Antibody substitutions against a winged helix-turn-helix protein

The target is a winged helix-turn-helix domain-containing protein from Bacteroidota, possibly shown as just one domain.

Target sequence: MNKKSIGTNAGIIWNLLNNNQRWNIKQLCKNSGLSEKEVYSAIGWLARENKIEIEKSSDGDEDFYLVIEYYF

Starting antibody Fv: VH: EVQLVESGAEVKKPGSSVKVSCMASGGSFNNLSISWVRQAPGQGLEWMGGIILIIDLTNYAQKFQGRVTITADASTSTVYMELSSLRSEDTAVYYCARIEQYYSISGSGSILDVWGQGTTVTVSS VL: QSALTQPASLSGSPGQSITISCSGSSSNNLDYVIVSWYQQHPGKAPKLIIYDDKKASSGVSDRLSGSKSGTTASLTISGLQAEDEADYYCSSSEPNSSRVFGGGTKLTVL

The predicted pose of the binder on its target:
Amino acid sequence: MNKKSIGTNAGIIWNLLNNNQRWNIKQLCKNSGLSEKEVYSAIGWLARENKIEIEKSSDGDEDFYLVIEYYF
Amino acid sequence: EVQLVESGAEVKKPGSSVKVSCMASGGSFNNLSISWVRQAPGQGLEWMGGIILIIDLTNYAQKFQGRVTITADASTSTVYMELSSLRSEDTAVYYCARIEQYYSISGSGSILDVWGQGTTVTVSS
Amino acid sequence: QSALTQPASLSGSPGQSITISCSGSSSNNLDYVIVSWYQQHPGKAPKLIIYDDKKASSGVSDRLSGSKSGTTASLTISGLQAEDEADYYCSSSEPNSSRVFGGGTKLTVL
């Protein structure tokens, strides 16, 4: 896993999240085909770019969704 | 296909208000977003404010904050821009334009892809 | 949002190519926002022609193209024709904030 693959994986995860829905880590791994390590690295990239929100659910898991910003 | 038709020309006295309408047709009004842009004679384009109906969000340029109000009426498919405390410098053509949002990993923003025909507002004593 | 700077006027002869620049402030990187270009003929409403490197519609001539890098966006018009004589504005907006227009460029075809 290197800088290029993390960026590529960030694009994959971004596209999965681009449906206005909340996803957990299991759903992201299943639908991306990436390992949990690869998914979290991609999430880190997206978080640094302020493209993703990470929220703790009531059962202790994490939910991920895109930051929706509006432009005039 | 969305079309935007604005209200007719207005002549106003200093200190009064003007309310320009922008009637939308050919699309879902709830998904409509509108920017208001004005152009004084011989001058460039100046953004005044906008409204994003789906989330009921308005925003105004700082220059017009406190003088401009943008509202919507879904029953008539119309967005309004009201400018108060008019002065001669407010003489301009006032355009409404549809905002379309674009989101991508490499960049995000909006475009103004459909424009009304413009409303001339003249402020004179 | 930071100002966008355009040359006030440019001219070219029929058949030539010209490029209109649109520069953000030194701290404002345009790579992460969409820059859009509007053409305005006298007495008409502005018309969206280009955003980033894409034509607004199939009705926009292939002679028009857009690019951007760093703090500068560019609109290039190749094979200049009389119909290209117009005012041109670039524009961008920041997230959850205002929109800004460049000061406009009057293009004359001589």
């Amino acid at each position: 896993m290197n800088k290029k693959s993390i960026g590529t994986n960030a694009g994959i995860i971004w596209n999965l999240l681009n449906n206005n829905q909340r996803w957990n880590i299991k759903q992201l791994c299943k639908n991306s085909g990436l390992s949990e390590k690869e998914v979290y690295s991609a999430i880190g990239w997206l978080a640094r770019e302020n493209k993703i929100e990470i929220e703790k659910s009531s059962d202790g898991d994490e939910d991920f969704y895109l930051v929706i910003e509006y432009y005039f | 296909e969305v079309q935007l038709v604005e209200s007719g020309a207005e002549v106003k006295k200093p200190g009064s208000s003007v309310k320009v309408s922008c009637m939308a047709s050919g699309g879902s009004f709830n998904n409509l977003s509108i920017s208001w842009v004005r152009q004084a004679p011989g001058q460039g384009l100046e953004w005044m404010g906008g409204i994003i109906l789906i989330i009921d969000l308005t925003n105004y340029a700082q220059k017009f904050q406190g003088r401009v109000t943008i509202t919507a009426d879904a029953s008539t498919s119309t967005v309004y821009m009201e400018l108060s405390s008019l002065r001669s410098e407010d003489t301009a053509v006032y355009y409404c334009a549809r905002i379309e949002q674009y989101y991508s990993i490499s960049g995000s923003g909006s475009i103004l892809d459909v424009w009304g025909q413009g409303t001339t507002v003249t402020v004179s004593s | 949002q930071s100002a966008l700077t355009q040359p006030a006027s440019l001219s070219g002869s029929p058949g030539q190519s010209i490029t209109i620049s649109c520069s953000g402030s030194s701290s404002n990187n345009l790579d992460y926002v969409i820059v859009s270009w509007y053409q305005q003929h006298p007495g008409k409403a502005p018309k969206l022609i280009i955003y980033d490197d894409k034509k607004a519609s199939s009705g926009v001539s292939d002679r028009l193209s857009g690019s951007k890098s760093g703090t500068t966006a560019s609109l290039t018009i190749s094979g200049l024709q009389a119909e290209d004589e117009a005012d041109y504005y670039c524009s961008s907006s920041e997230p959850n904030s205002s929109r800004v227009f460049g000061g406009g460029t009057k293009l004359t075809v001589l």

The starting site centers on the target's aromatic tail, Y70, Y71 and F72, and extends to A10, W14, K51 and E69. Antibody residues are labelled VH or VL and numbered sequentially along each chain. All structures and binding effects here are computed and would need testing by experiment. Each variant is compared with the template, the best design so far.

Variant 1. VH S106, in CDR-H3, has no steady target contact. What does S to G at position 106 do? Result: The predicted stability is about the same, and the template stays. Glycine also makes no steady contact, though VL S93 now meets target Y71. The serine side chain seems dispensable.

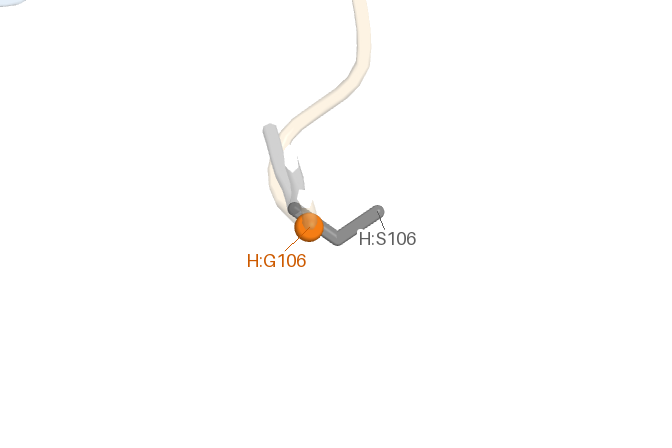
VH S to G at position 106, with no target residue nearby; close-ups show old side chains gray, new ones orange and target residues blue. Throughout, dashed lines are the polar contacts of just the one model drawn; some don't hold up in repeat predictions, and the text doesn't count them.

Variant 2. What follows from four VH substitutions: I to L at position 52, T to P at 58, G to S at 109 and S to L at 110? VH I52 packs against target Y70 and F72, while VH T58 and G109 graze F72 and Y71, respectively. VH S110 touches Y71 and hydrogen-bonds to the Y71 and F72 backbone. Result: The variant underperforms in silico and is dropped. No reliable pose emerges. Leucine cannot supply serine's side-chain hydrogen bonds, but no single substitution can be blamed.

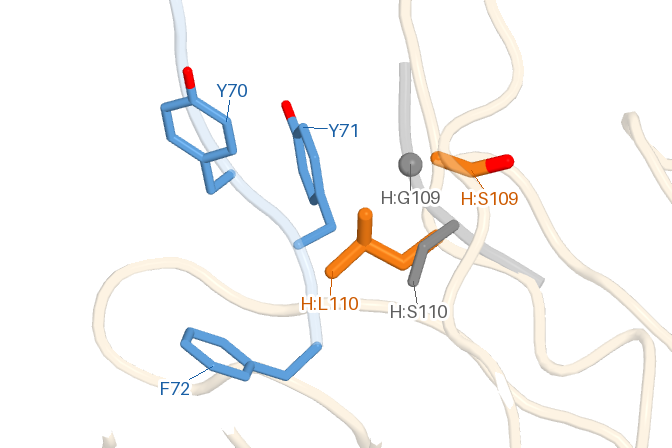
VH S to L at 110 and G to S at 109, laid onto the template's pose beside target Y70, Y71 and F72.

Variant 3. VH T58 and G109 only brush the target's tail. How do T to I at position 58 and G to S at 109 fare? Result: The variant scores level with the template, which is retained. Both new residues remain marginal to the interface, probably explaining the tolerance.

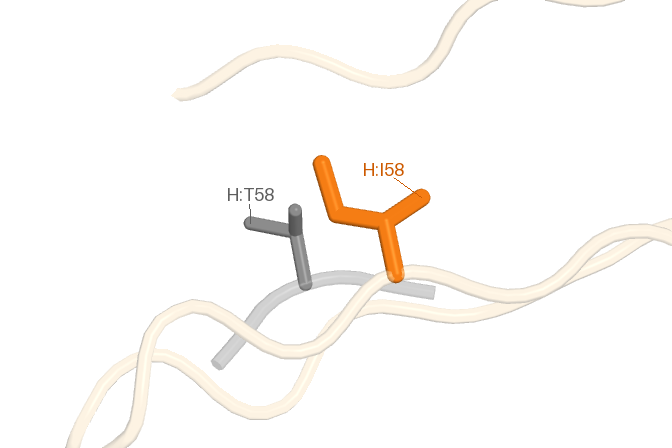
VH T to I at position 58, with no target residue close enough to draw.

Variant 4. VH E100, in CDR-H3, lacks steady target contacts. What is the effect of E to Q at position 100? Result: This is predicted to stabilize the complex and becomes the template. Glutamine makes no steady contact either, but VH Q101 gains packing with target W14. VH Y103 leaves target E69 and Y71, packs against G11 and hydrogen-bonds to W45. Removing the charge may let the loop settle against the target's helices.

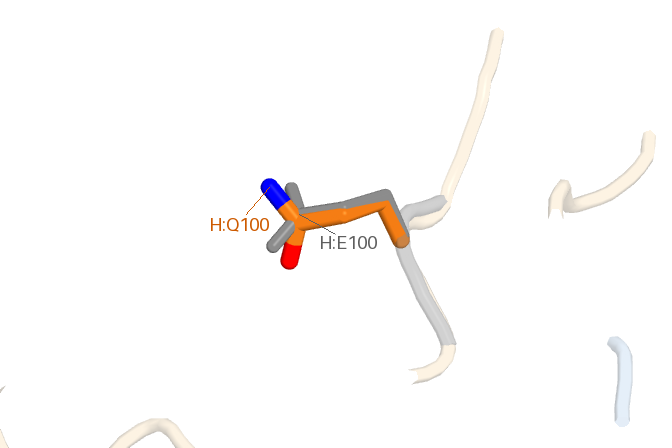
VH E to Q at position 100, with the old binder laid onto the new pose and no target residue nearby.

Variant 5. In CDR-L3, VL E94 grazes target Y70 and Y71, while VL R99 packs against F72 and hydrogen-bonds to its backbone. What about E to I at position 94 with R to K at 99? Result: The computed standing hardly moves, so the template remains. Isoleucine makes no steady contact, and lysine keeps arginine's interactions, suggesting that either positively charged donor serves.

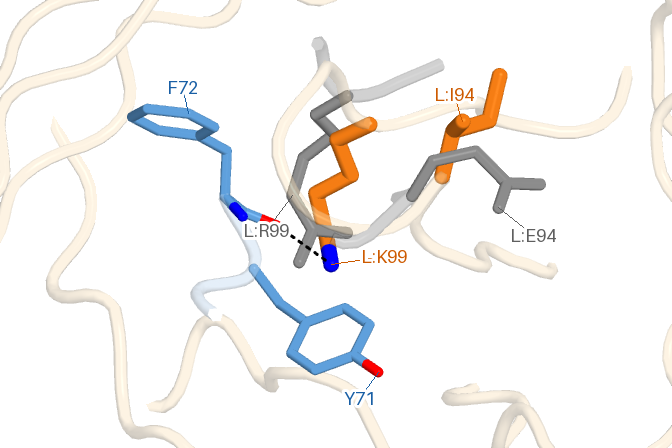
VL R to K at 99 and E to I at 94, with target Y71 and F72.

Variant 6. What happens with VH G to F at position 50, I to L at 52 and N to M at 59, plus VL E to Y at 94? VH G50 grazes target F72, VH I52 packs against Y70 and F72, and VH N59 against F72. VL E94 brushes both tail tyrosines. Result: The variant scores far below the template and is discarded. Its pose is uncertain. Added bulk may crowd F72, although the substitutions cannot be separated.

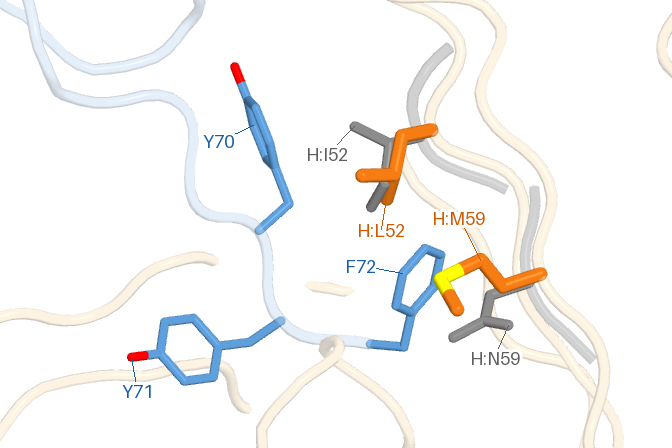
VH I to L at 52 and N to M at 59, laid onto the template's pose with target Y70, Y71 and F72.

Variant 7. VH G50 and T58, in CDR-H2, each lightly touch target F72. How does the complex respond to G to N at position 50 and T to S at 58? Result: The pair is predicted to destabilize it greatly and is rejected. No dependable pose is found. Since position 58 accepted isoleucine, suspicion falls on position 50, which may lack room for a side chain.

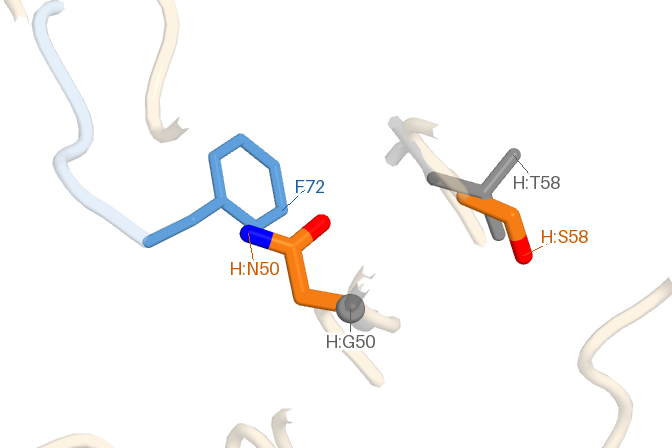
VH G to N at 50 and T to S at 58, laid onto the template's pose near target F72.

Variant 8. VH Y102 grazes target W14. VH Y103 packs against G11, W14, L46, E49 and K51, and hydrogen-bonds to W45 and E49. What comes of Y to H at position 102 with Y to G at 103? Result: This underperforms by a wide margin in silico and is set aside. The pose cannot be placed confidently. Losing the ring and hydroxyl at 103 is the likelier cause, given how much they touched.

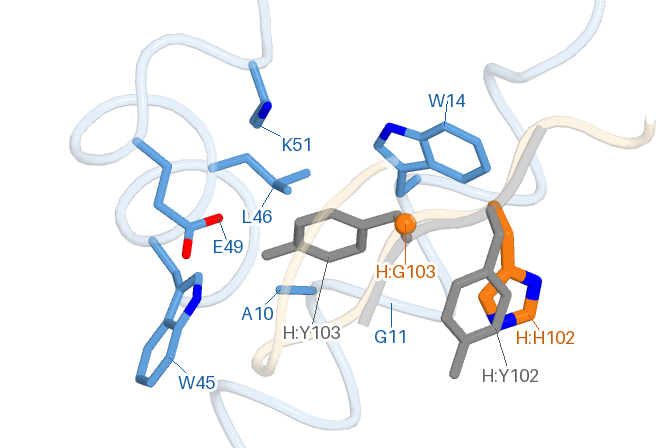
VH Y to G at 103 and Y to H at 102, laid onto the template's pose with target residues including W14, W45 and E49.

Variant 9. VH S110 touches target Y71 and hydrogen-bonds to the Y71 and F72 backbone. What does S to P at position 110 do? Result: It scores below the template and is not kept. Proline packs against both residues but cannot donate hydrogen bonds, and VH Q101 loses packing with target W14 and Y71. In this setting, the new packing apparently fails to compensate.

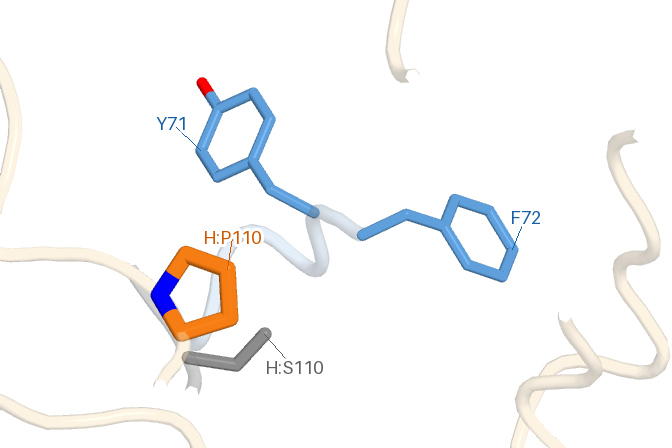
VH S to P at position 110, with target Y71 and F72.

Variant 10. VH L57, in CDR-H2, packs against target F72; VL V33, in CDR-L1, has no steady contact. How do VH L to F at position 57 and VL V to T at 33 perform? Result: Together they outperform the template in silico and replace it. Phenylalanine still packs against F72, and threonine has no steady contact. An aromatic partner may suit F72, but neither substitution is tested alone.

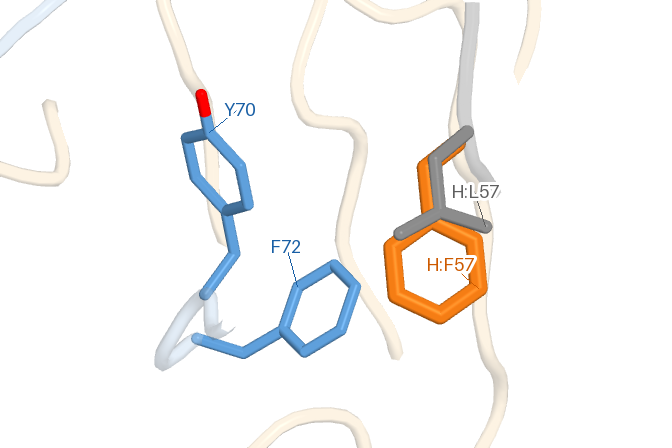
VH L to F at position 57, with target Y70 and F72.

Variant 11. VH S110 still touches target Y71 and bonds to the tail's backbone. What does S to P at position 110 do on this template? Result: Strong destabilization is predicted, and the template stands. Proline contacts Y71 and F72 without the hydrogen bonds, while VH Q101, VH S108 and VL S93 lose packing with Y71. The hold on the tail appears to loosen in this setting.

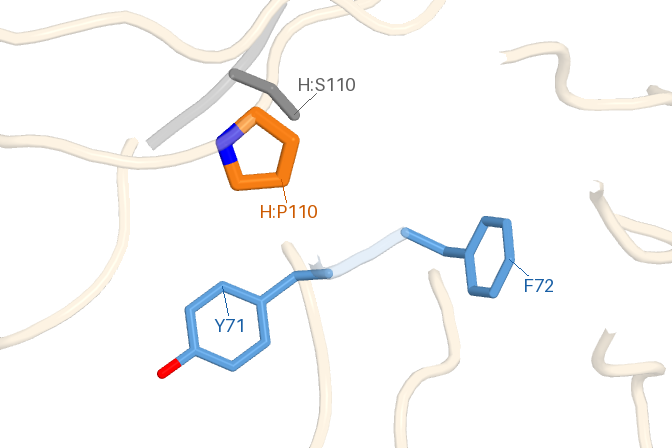
VH S to P at position 110, beside target Y71 and F72.

Variant 12. VH G50 skims target F72, and VH F57 packs against it. What follows from G to L at position 50 and F to I at 57? Result: The variant scores far below the template and is abandoned. It has no reliable pose. Crowding at 50 again seems plausible, though losing the ring at 57 may contribute.

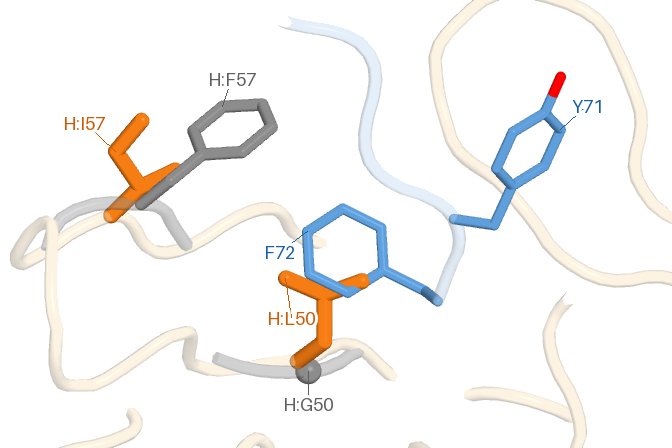
VH G to L at 50 and F to I at 57, laid onto the template's pose with target Y71 and F72.

Variant 13. VH L53 has no steady contact, and VL P95 packs against target E69 and Y71. What about VH L to R at position 53 with VL P to K at 95? Result: Predicted stability is essentially unchanged, as is the template. Arginine finds no steady partner. Lysine keeps the packing and adds a salt bridge to E69, perhaps too exposed to water to help.

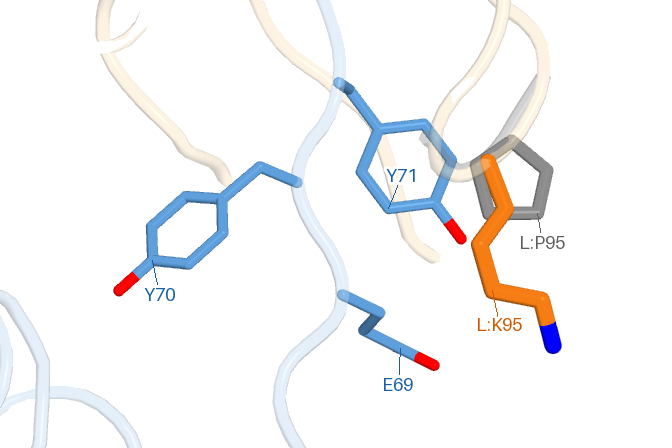
VL P to K at position 95, with target E69, Y70 and Y71.

Variant 14. VH Q101 packs against target W14, Y70 and Y71 and hydrogen-bonds to the Y71 backbone. How does Q to F at position 101 fare? Result: It underperforms heavily in silico and is not adopted. Phenylalanine touches both tyrosines but loses W14 and the hydrogen bond. VH Y103 and S110 also lose bonds to target W45 and F72, respectively. Glutamine's polar amide probably helps organize this region.

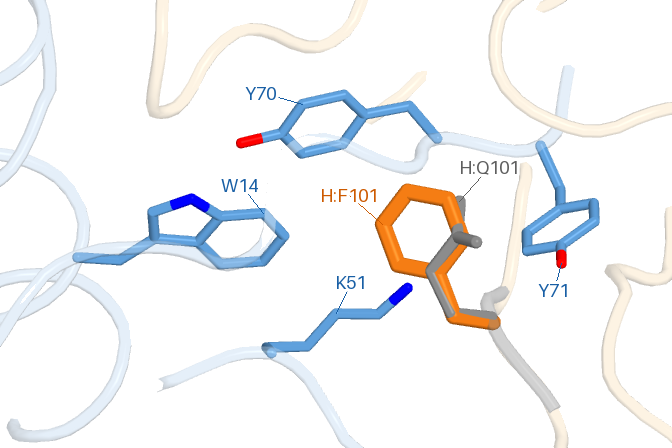
VH Q to F at position 101, with the old binder laid onto the new pose beside target W14, K51, Y70 and Y71.

Variant 15. What results from VH I to V at position 54, S to G at 106 and S to P at 110, plus VL P to K at 95? VH I54 packs against target N19 and N20, VH S106 has no steady contact, and VH S110 touches Y71 and bonds to the tail's backbone. VL P95 packs against E69 and Y71. Result: The combination is predicted to stabilize the complex and becomes the template. Valine keeps N20, glycine has no steady contact, lysine only grazes Y70, and proline packs against Y70, Y71 and F72. VH I52 and I55 switch from target Y70 to Y71. This rearranged tail may accommodate proline, unfavorable on its own, but no single substitution earns the credit.

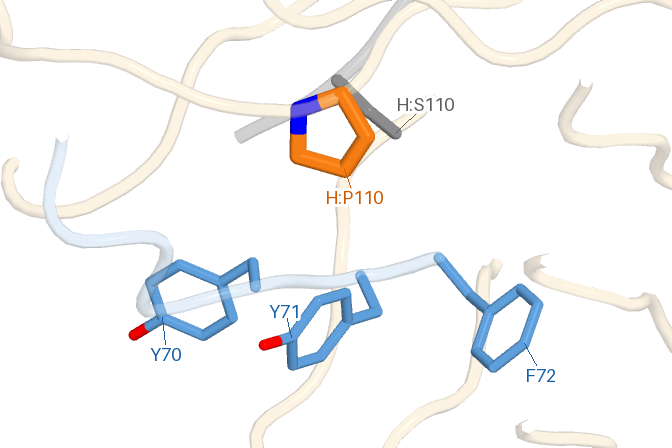
VH S to P at position 110, with the old binder laid onto the new pose beside target Y70, Y71 and F72.

Variant 15 is the best design overall, scoring far above the start, with a moderately confident predicted interface. It carries VH V54, F57, Q100, G106 and P110, and VL T33 and K95.

Final sequences: VH: EVQLVESGAEVKKPGSSVKVSCMASGGSFNNLSISWVRQAPGQGLEWMGGIILVIDFTNYAQKFQGRVTITADASTSTVYMELSSLRSEDTAVYYCARIQQYYSIGGSGPILDVWGQGTTVTVSS VL: QSALTQPASLSGSPGQSITISCSGSSSNNLDYTIVSWYQQHPGKAPKLIIYDDKKASSGVSDRLSGSKSGTTASLTISGLQAEDEADYYCSSSEKNSSRVFGGGTKLTVL

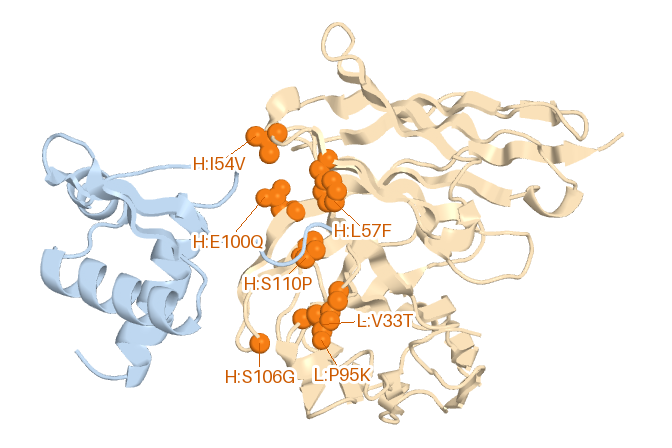
The final complex, with the target pale blue, the binder pale orange and side chains that differ from the start as orange spheres.

The predictions favor a largely hydrophobic pocket for target F72, lined by VH W47, I52, F57, N59 and I99. VL S93 and a positively charged donor at VL 99 bond to the F72 backbone. Target Y71 rests against nonpolar VH I52, I55 and F57, while Y70 meets VL T33 and S93. Beside the target's helices, the favored residues are neutral glutamine at VH 100, polar glutamine at VH 101 and tyrosine at VH 103, which packs against W14 and hydrogen-bonds to W45 and E49.

The predictions argue against an aromatic replacement at VH 101, removing the tyrosine at VH 103, and enlarging VH G50, although the last two are only tested alongside other substitutions. At VH 110 they favor serine's hydrogen bonds in the earlier templates, and proline only within the final combination.